# Minibinder design against a Nocardia DUF402 domain-containing protein

Target, a DUF402 domain-containing protein from Nocardia: PPHPFGHIPGRAGTDGVGSSVLQLYRAGDAHSVWAFFRRGRLDHWYINFERPYRRGDTYFDTDDHGLDIVLRDGEWQWKDLDDVAGQVDSGRLTPAEADMVWAEAERVASALDRGDCWWLSRWQGWSPELRYSHRIVFGPS

Starting binder: QLPDYFAMPIDFKDGKNVRFEIDDEEVKYLKKLIERAKEKGNKEALKALEEILKIAEKEGSVTAKQAMKLFRAIQSVVSQ

The predicted pose of the binder on its target:
Amino acid sequence: PPHPFGHIPGRAGTDGVGSSVLQLYRAGDAHSVWAFFRRGRLDHWYINFERPYRRGDTYFDTDDHGLDIVLRDGEWQWKDLDDVAGQVDSGRLTPAEADMVWAEAERVASALDRGDCWWLSRWQGWSPELRYSHRIVFGPS
Amino acid sequence: QLPDYFAMPIDFKDGKNVRFEIDDEEVKYLKKLIERAKEKGNKEALKALEEILKIAEKEGSVTAKQAMKLFRAIQSVVSQ
Repeated sequence: PPHPFGHIPGRAGTDGVGSSVLQLYRAGDAHSVWAFFRRGRLDHWYINFERPYRRGDTYFDTDDHGLDIVLRDGEWQWKDLDDVAGQVDSGRLTPAEADMVWAEAERVASALDRGDCWWLSRWQGWSPELRYSHRIVFGPS
Repeated sequence: QLPDYFAMPIDFKDGKNVRFEIDDEEVKYLKKLIERAKEKGNKEALKALEEILKIAEKEGSVTAKQAMKLFRAIQSVVSQ
């Protein structure tokens, strides 16, 4: 699909009204952080773990996301644990790439346990408002 | 300081034709990225960043595809 956001992981059911997503990316990380809102209230965080960049990649969402963390009500859990091994078995990931995915995932899980995730200081209290929707915000973290 | 994060808040009531506004503060950071790409000789990132700068200055917004191109360029520049 031409839109990188045509497929939104972790979304269960939709009413279309009052649904918003905050998508956060930090250069140098092998994960992205998505916050899902329903009726203006934070429902959960979804952390996507991406394969390492390969020369020639053109889209952010051109690869399969086989491993995710869901953070809800202050507690986190793995999602789709088997997908990384399946991607190695099918040849979509090398074993070295799979190791890098797990290393990043373990680093984020550790940060979640410590409560020091990079996105929390700026975005923990964020809520959807019209003036922030459909706007790119970037700068130093 | 070089920018190192990228946020895209989306309200899905507007559907597929979302354009992302880029205001003056983000243009300021885009220019810093351009200077770093020039400094490091990163011609591919430089070309992408200059294209996005022109669109931002002309239209004030970018498509989702252009936003991802921008993010890829940021990743390239920051990783140097």

All structures, and all gains, losses and neutral results described here, are computed rather than measured.

1. The first change to the starting baseline is F6Y. Binder Phe6, in the first strand, pairs its backbone with target Tyr25 and touches Tyr25, Ile136 and Phe138. For binding, F6Y is predicted to be detrimental. The variant cannot be placed reliably, perhaps because the added hydroxyl suits this largely nonpolar site poorly.

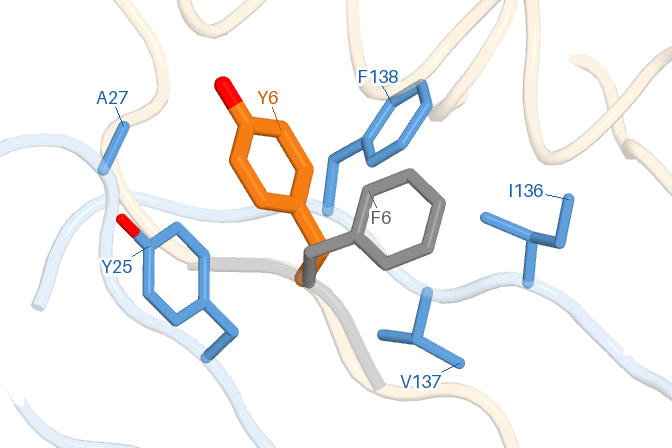
F6Y with target Tyr25, Ile136 and Phe138, showing the old side chain in gray, the new one in orange and target residues in blue. In every panel, a dashed line is a polar contact in that particular model; the text counts only contacts that most of the models share.

2. E21I replaces a second-strand glutamate that pairs with the backbone of target His134 and Ile136 and forms a salt bridge with Arg135. Following E21I, predicted binding is enhanced, and this design becomes the baseline. Ile21 keeps the pairing and still touches target Arg135. The preference of isoleucine for strands may outweigh the lost salt bridge.

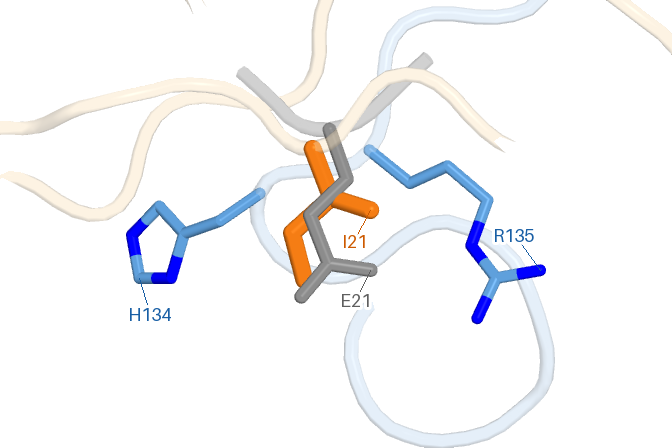
E21I with target His134 and Arg135.

3. A7L and P9A alter the first strand. Binder Ala7 touches target Trp123 and pairs with Val137, while binder Pro9 meets target Leu22, Trp126, Tyr132, Ser133 and Arg135. For modelled binding, the pair is very harmful, and no dependable complex emerges. Leucine may crowd a tight site, or alanine may leave a hollow.

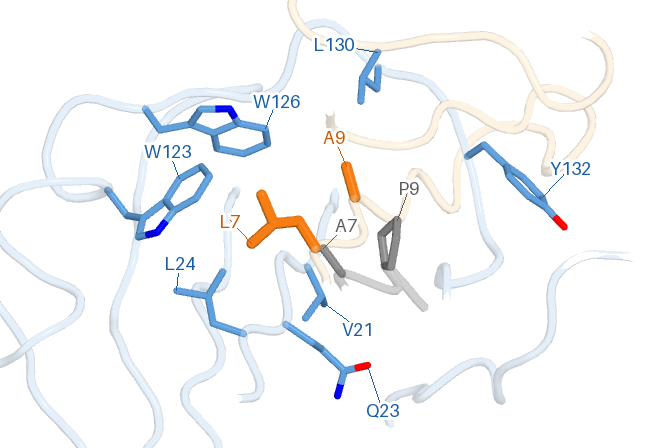
A7L and P9A with target Trp123, Trp126 and Tyr132.

4. Q75L changes a third-helix glutamine lying against target Ala27 and Tyr59. In the Q75L variant, predicted recognition of the target is much poorer. The binder's placement becomes uncertain. The old contacts do not explain so large an effect, which may depend on the surrounding binder side chains.

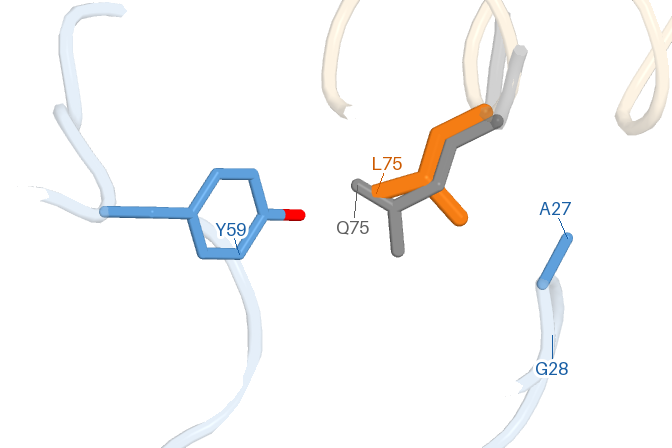
Q75L, overlaid on the baseline pose, with target Ala27 and Tyr59.

5. I10S changes a first-strand isoleucine that pairs with target Val21 and touches Gln23. I10S seems to diminish predicted affinity sharply, leaving no well-defined binding mode. Small, polar serine probably gives up both nonpolar contact and support for the strand.

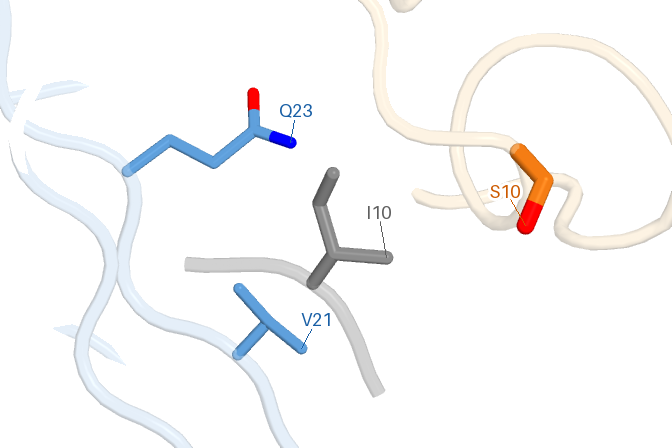
I10S, overlaid on the baseline pose, with target Val21 and Gln23.

6. Two changes are made to the binder: L2Y, at a loop residue grazing target Pro140, and M68S, at a third-helix residue resting on target Tyr25 and Tyr59. The computed outcome for binding is a steep decline, without a reliable complex. Losing methionine's contact with the two rings is a plausible cause, though L2Y may contribute.

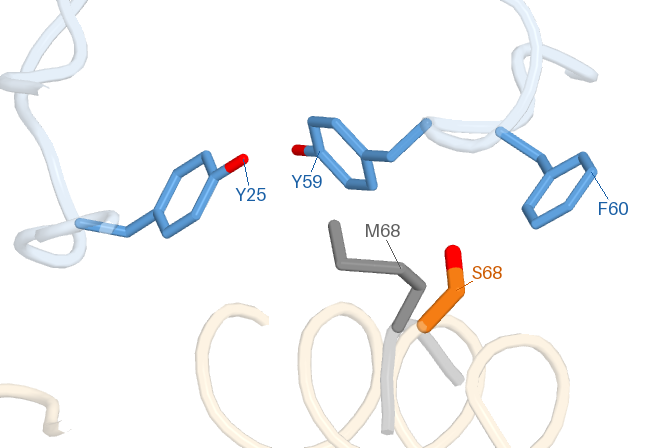
M68S, overlaid on the baseline pose, with target Tyr25, Tyr59 and Phe60.

7. Y29N and I74F alter the first and third helices. Both old residues touch target Phe138, and binder Tyr29 also reaches target Gly139 and Pro140. The pair is predicted to be detrimental to binding. Asn29 retains only target Phe138, while Phe74 adds target Tyr25, which binder Phe6 no longer touches. The new ring may displace Phe6, or the smaller asparagine may cover too little surface.

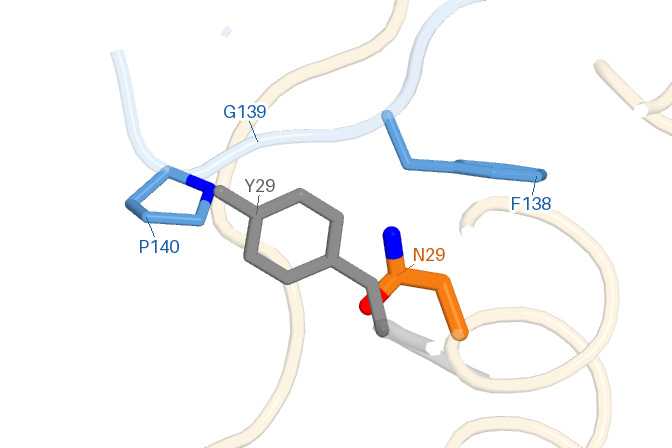
Y29N with target Phe138, Gly139 and Pro140.

8. A7S changes the strand alanine beside target Trp123, and R72H changes a third-helix arginine against target Tyr59. Following these changes, expected binding is greatly reduced, and the interface is unresolved. A hydroxyl may be unwelcome beside the tryptophan, but its effect cannot be separated from that of R72H.

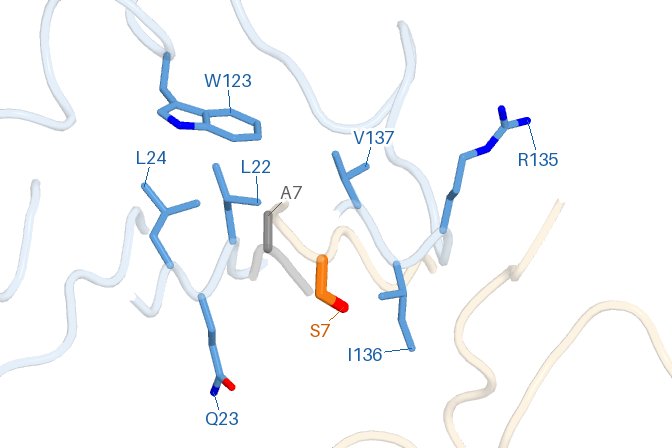
A7S, overlaid on the baseline pose, with target Leu24, Trp123 and Val137.

9. D4L and P9I both lie in the first strand. Binder Asp4 pairs with target Ala27 and Gly139 and hydrogen-bonds to Ser141, while binder Pro9 sits by target Leu22, Trp126 and Tyr132. For predicted binding, the combination is very harmful. Ile9 gains a backbone bond to target Arg135, but Leu4 loses all of the aspartate's hydrogen bonds, which seems the likelier cause.

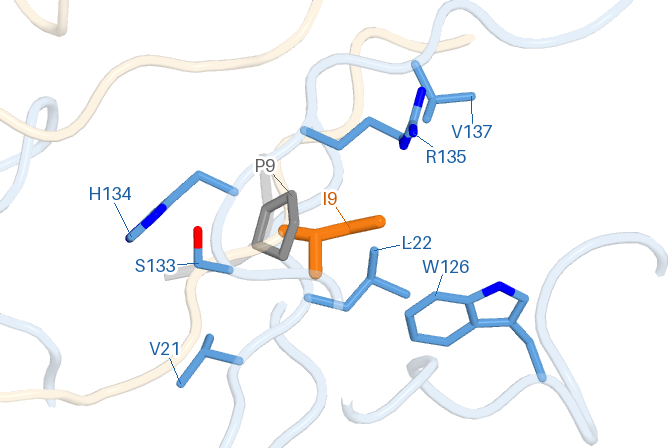
P9I with target Leu22, Trp126 and Arg135.

10. Y5L replaces a first-strand tyrosine that hydrogen-bonds to target Arg122 and lies along Val137 through Ser141, pairing with Gly139. In this variant, modelled recognition is far poorer, with no trustworthy placement. Leucine presumably cannot replace the ring's broad surface and polar tip.

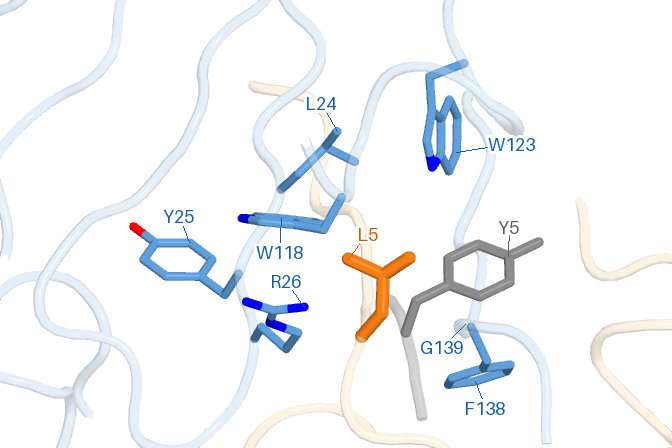
Y5L with target Arg26, Trp123, Phe138 and Gly139.

11. P9I is now paired with D11N. Binder Pro9 occupies the patch around target Trp126, and binder Asp11 only brushes target Ser19, Ser20 and His134. The pair seems to enhance predicted affinity and joins the baseline. Ile9 touches target Trp126 and pairs with Arg135. Asn11 hydrogen-bonds to target Ser20, His134 and the backbone of Glu129 and Tyr132. These bonds may secure this end of the strand, though neither change is tested alone.

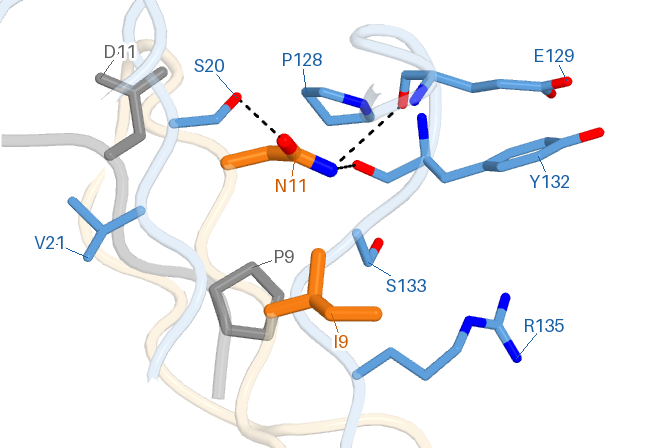
P9I and D11N with target Ser20, Glu129, Tyr132 and Arg135.

12. D4S shortens the aspartate that bonds to target Ala27, Gly139 and Ser141. The predicted outcome for binding is a large decline. Ser4 keeps the pairing with target Ala27 and bonds to the Pro140 backbone, but loses Gly139 and Ser141. Aspartate's shape or charge probably holds the end of the target chain better.

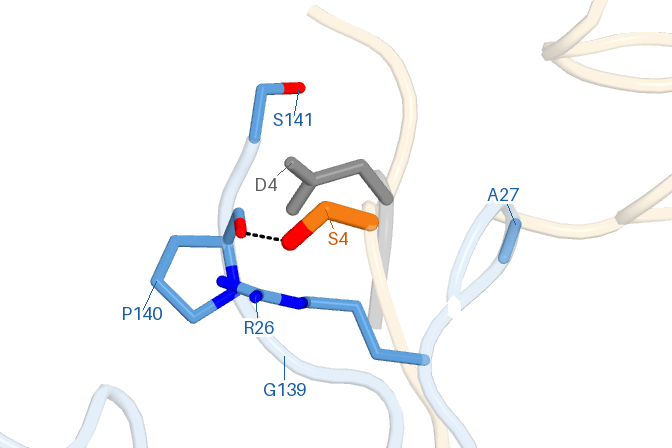
D4S with target Ala27, Gly139, Pro140 and Ser141.

13. D4E lengthens the same aspartate, and E26Q changes a first-helix glutamate that touches target Val137 and Phe138 and bonds to the latter's backbone. For computed binding, the pair is strongly detrimental. Glu4 keeps its strand pairing but loses the bond to the target Ser141 backbone, and Gln26 loses the bond to target Phe138. Either loss could be responsible.

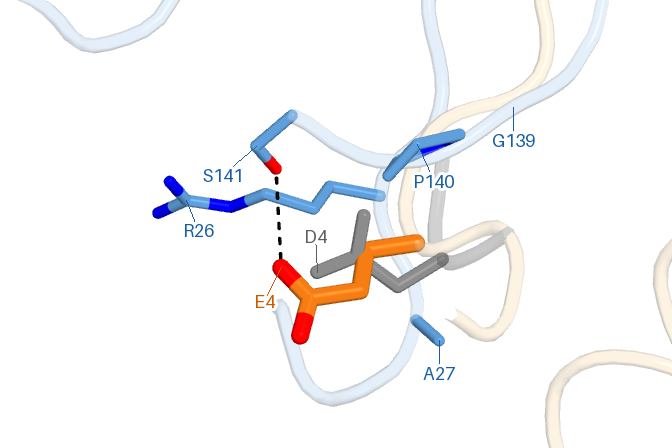
D4E with target Ala27, Gly139 and Ser141.

14. K13Q replaces a loop lysine that hydrogen-bonds to the backbone of target Leu130, Arg131 and Tyr132. Following K13Q, predicted binding is reduced. Gln13 only skims target Val17, Leu130 and Arg131, suggesting that a long, positive side chain engages this loop's carbonyls better.

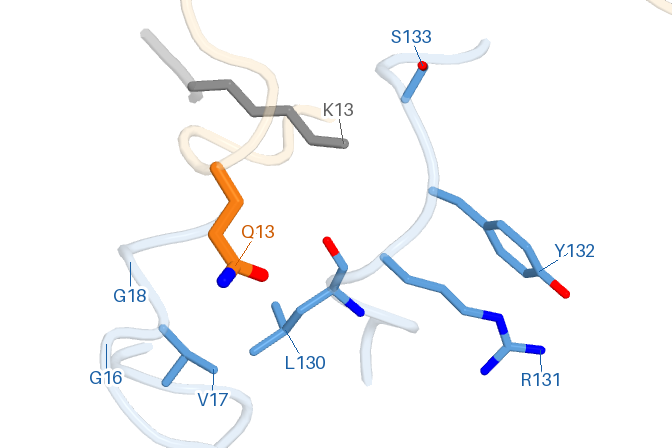
K13Q with target Leu130, Arg131 and Tyr132.

15. F71L and Q75L lie a turn apart in the third helix. Binder Phe71 touches target Tyr25, Arg26, Ala27 and Tyr59, and binder Gln75 touches target Ala27. For modelled binding, the pair is beneficial, and both changes enter the baseline. Leu71 meets target Tyr25 and Phe60, and Leu75 meets target Ala27 and Tyr53. Since Q75L alone fares badly in design 4, the smaller Leu71 may make room for it, although the baseline also differs at positions 9 and 11.

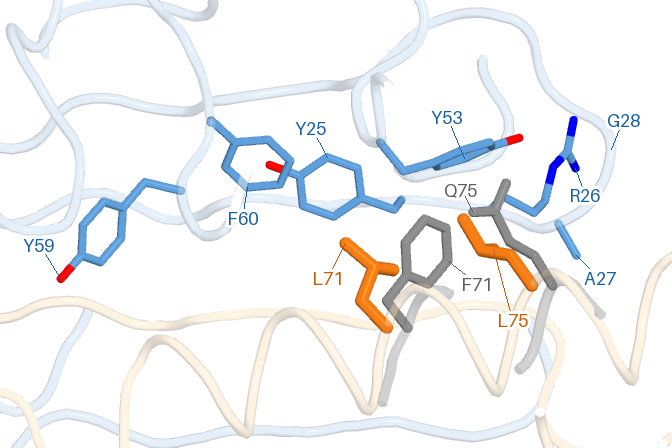
F71L and Q75L with target Tyr25, Ala27, Tyr53 and Phe60.

16. L2Q changes the loop leucine near target Pro140, and V62P changes a third-strand valine in marginal contact with target Ile136. In this variant, predicted recognition is much poorer, and no settled arrangement is found. Such slight contacts explain little, but proline may disrupt the binder's own sheet.

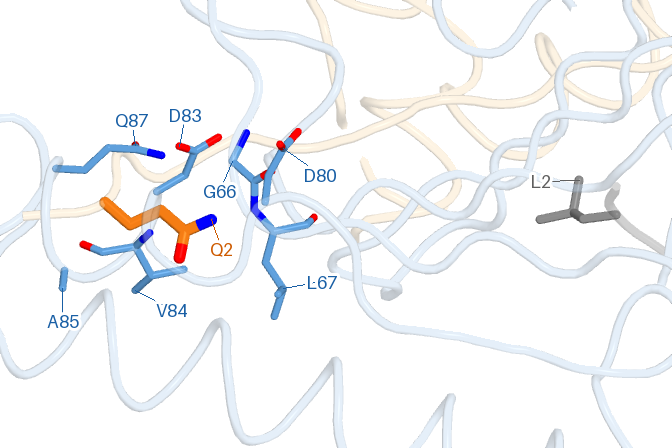
L2Q, overlaid on the baseline pose, with target Asp80, Asp83 and Val84.

17. F6M replaces the phenylalanine that pairs with target Tyr25 and rests against Ile136 and Phe138. F6M seems to enhance predicted affinity and is carried into the baseline. Met6 keeps these contacts, while binder Met8 gains contact with target Tyr25 and binder Tyr5 bonds to target Trp123. A flexible nonpolar side chain may let its neighbours settle in a way that phenylalanine and tyrosine do not.

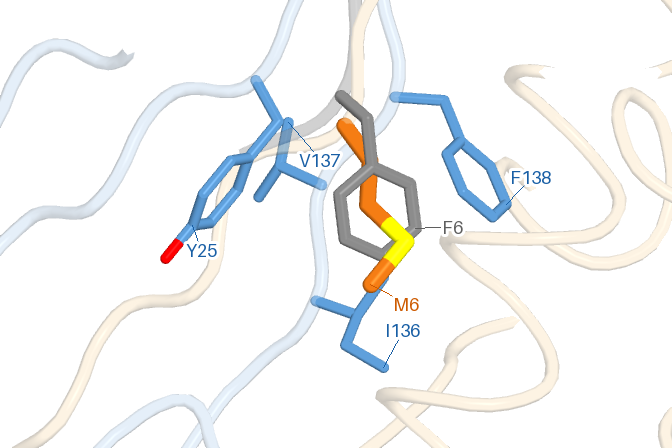
F6M with target Tyr25, Ile136 and Phe138.

18. Two changes are made: K13R, at the lysine bonded to the backbone of target Arg131 and Tyr132, and R72L, at a helix arginine now lacking steady target contact. The predicted outcome for binding is essentially no change, so the baseline stays. Arg13 keeps only the bond to target Arg131, while Leu72 reaches target Thr58, Tyr59 and Phe60. The effects may cancel, or both may be small.

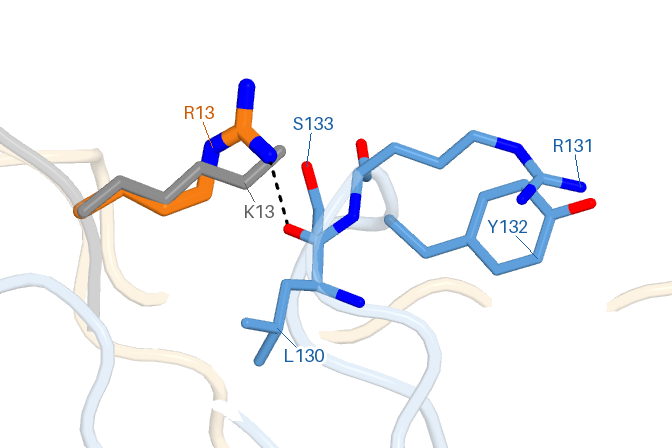
K13R with target Arg131 and Tyr132.

Design 17 is the best overall. It carries F6M, P9I, D11N, E21I, F71L and Q75L, has a confidently modelled interface, and is predicted to bind far better than the start.

Final binder: QLPDYMAMIINFKDGKNVRFIIDDEEVKYLKKLIERAKEKGNKEALKALEEILKIAEKEGSVTAKQAMKLLRAILSVVSQ

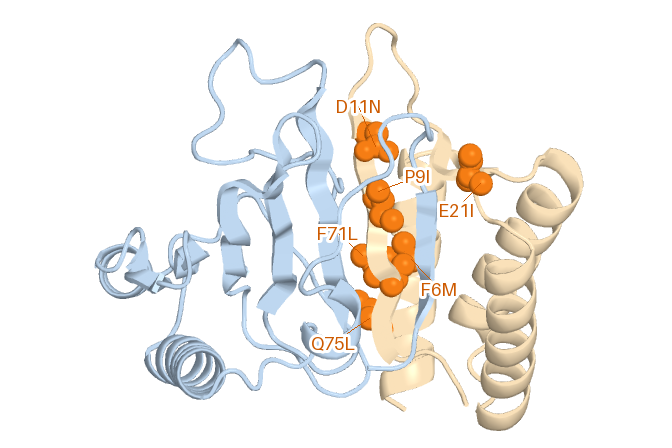
The final complex, with the target pale blue, the binder pale orange and side chains that differ from the start as orange spheres.

The predictions favor a binder whose first strand pairs with target Gly18 to Ala27 on one side and Arg135 to Gly139 on the other. Along that strand, they favor aspartate at 4 for hydrogen bonds to target Ser141, tyrosine at 5, flexible methionine at 6 and isoleucine at 10. Position 7 probably needs to stay small and nonpolar. Ile9 with Asn11, and a positive side chain at 13, suit the target loop from Trp126 to His134.

Elsewhere, the predictions favor isoleucine at binder position 21 and leucines at 71 and 75 together, with Glu26, Tyr29 and Ile74 retained around target Phe138. They argue against replacing Asp4, shrinking Tyr5 or Ile10, adding a hydroxyl at 6, and introducing Leu75 alone. Serine at 68 and proline at 62 are also suspect, though each is tested only alongside another change.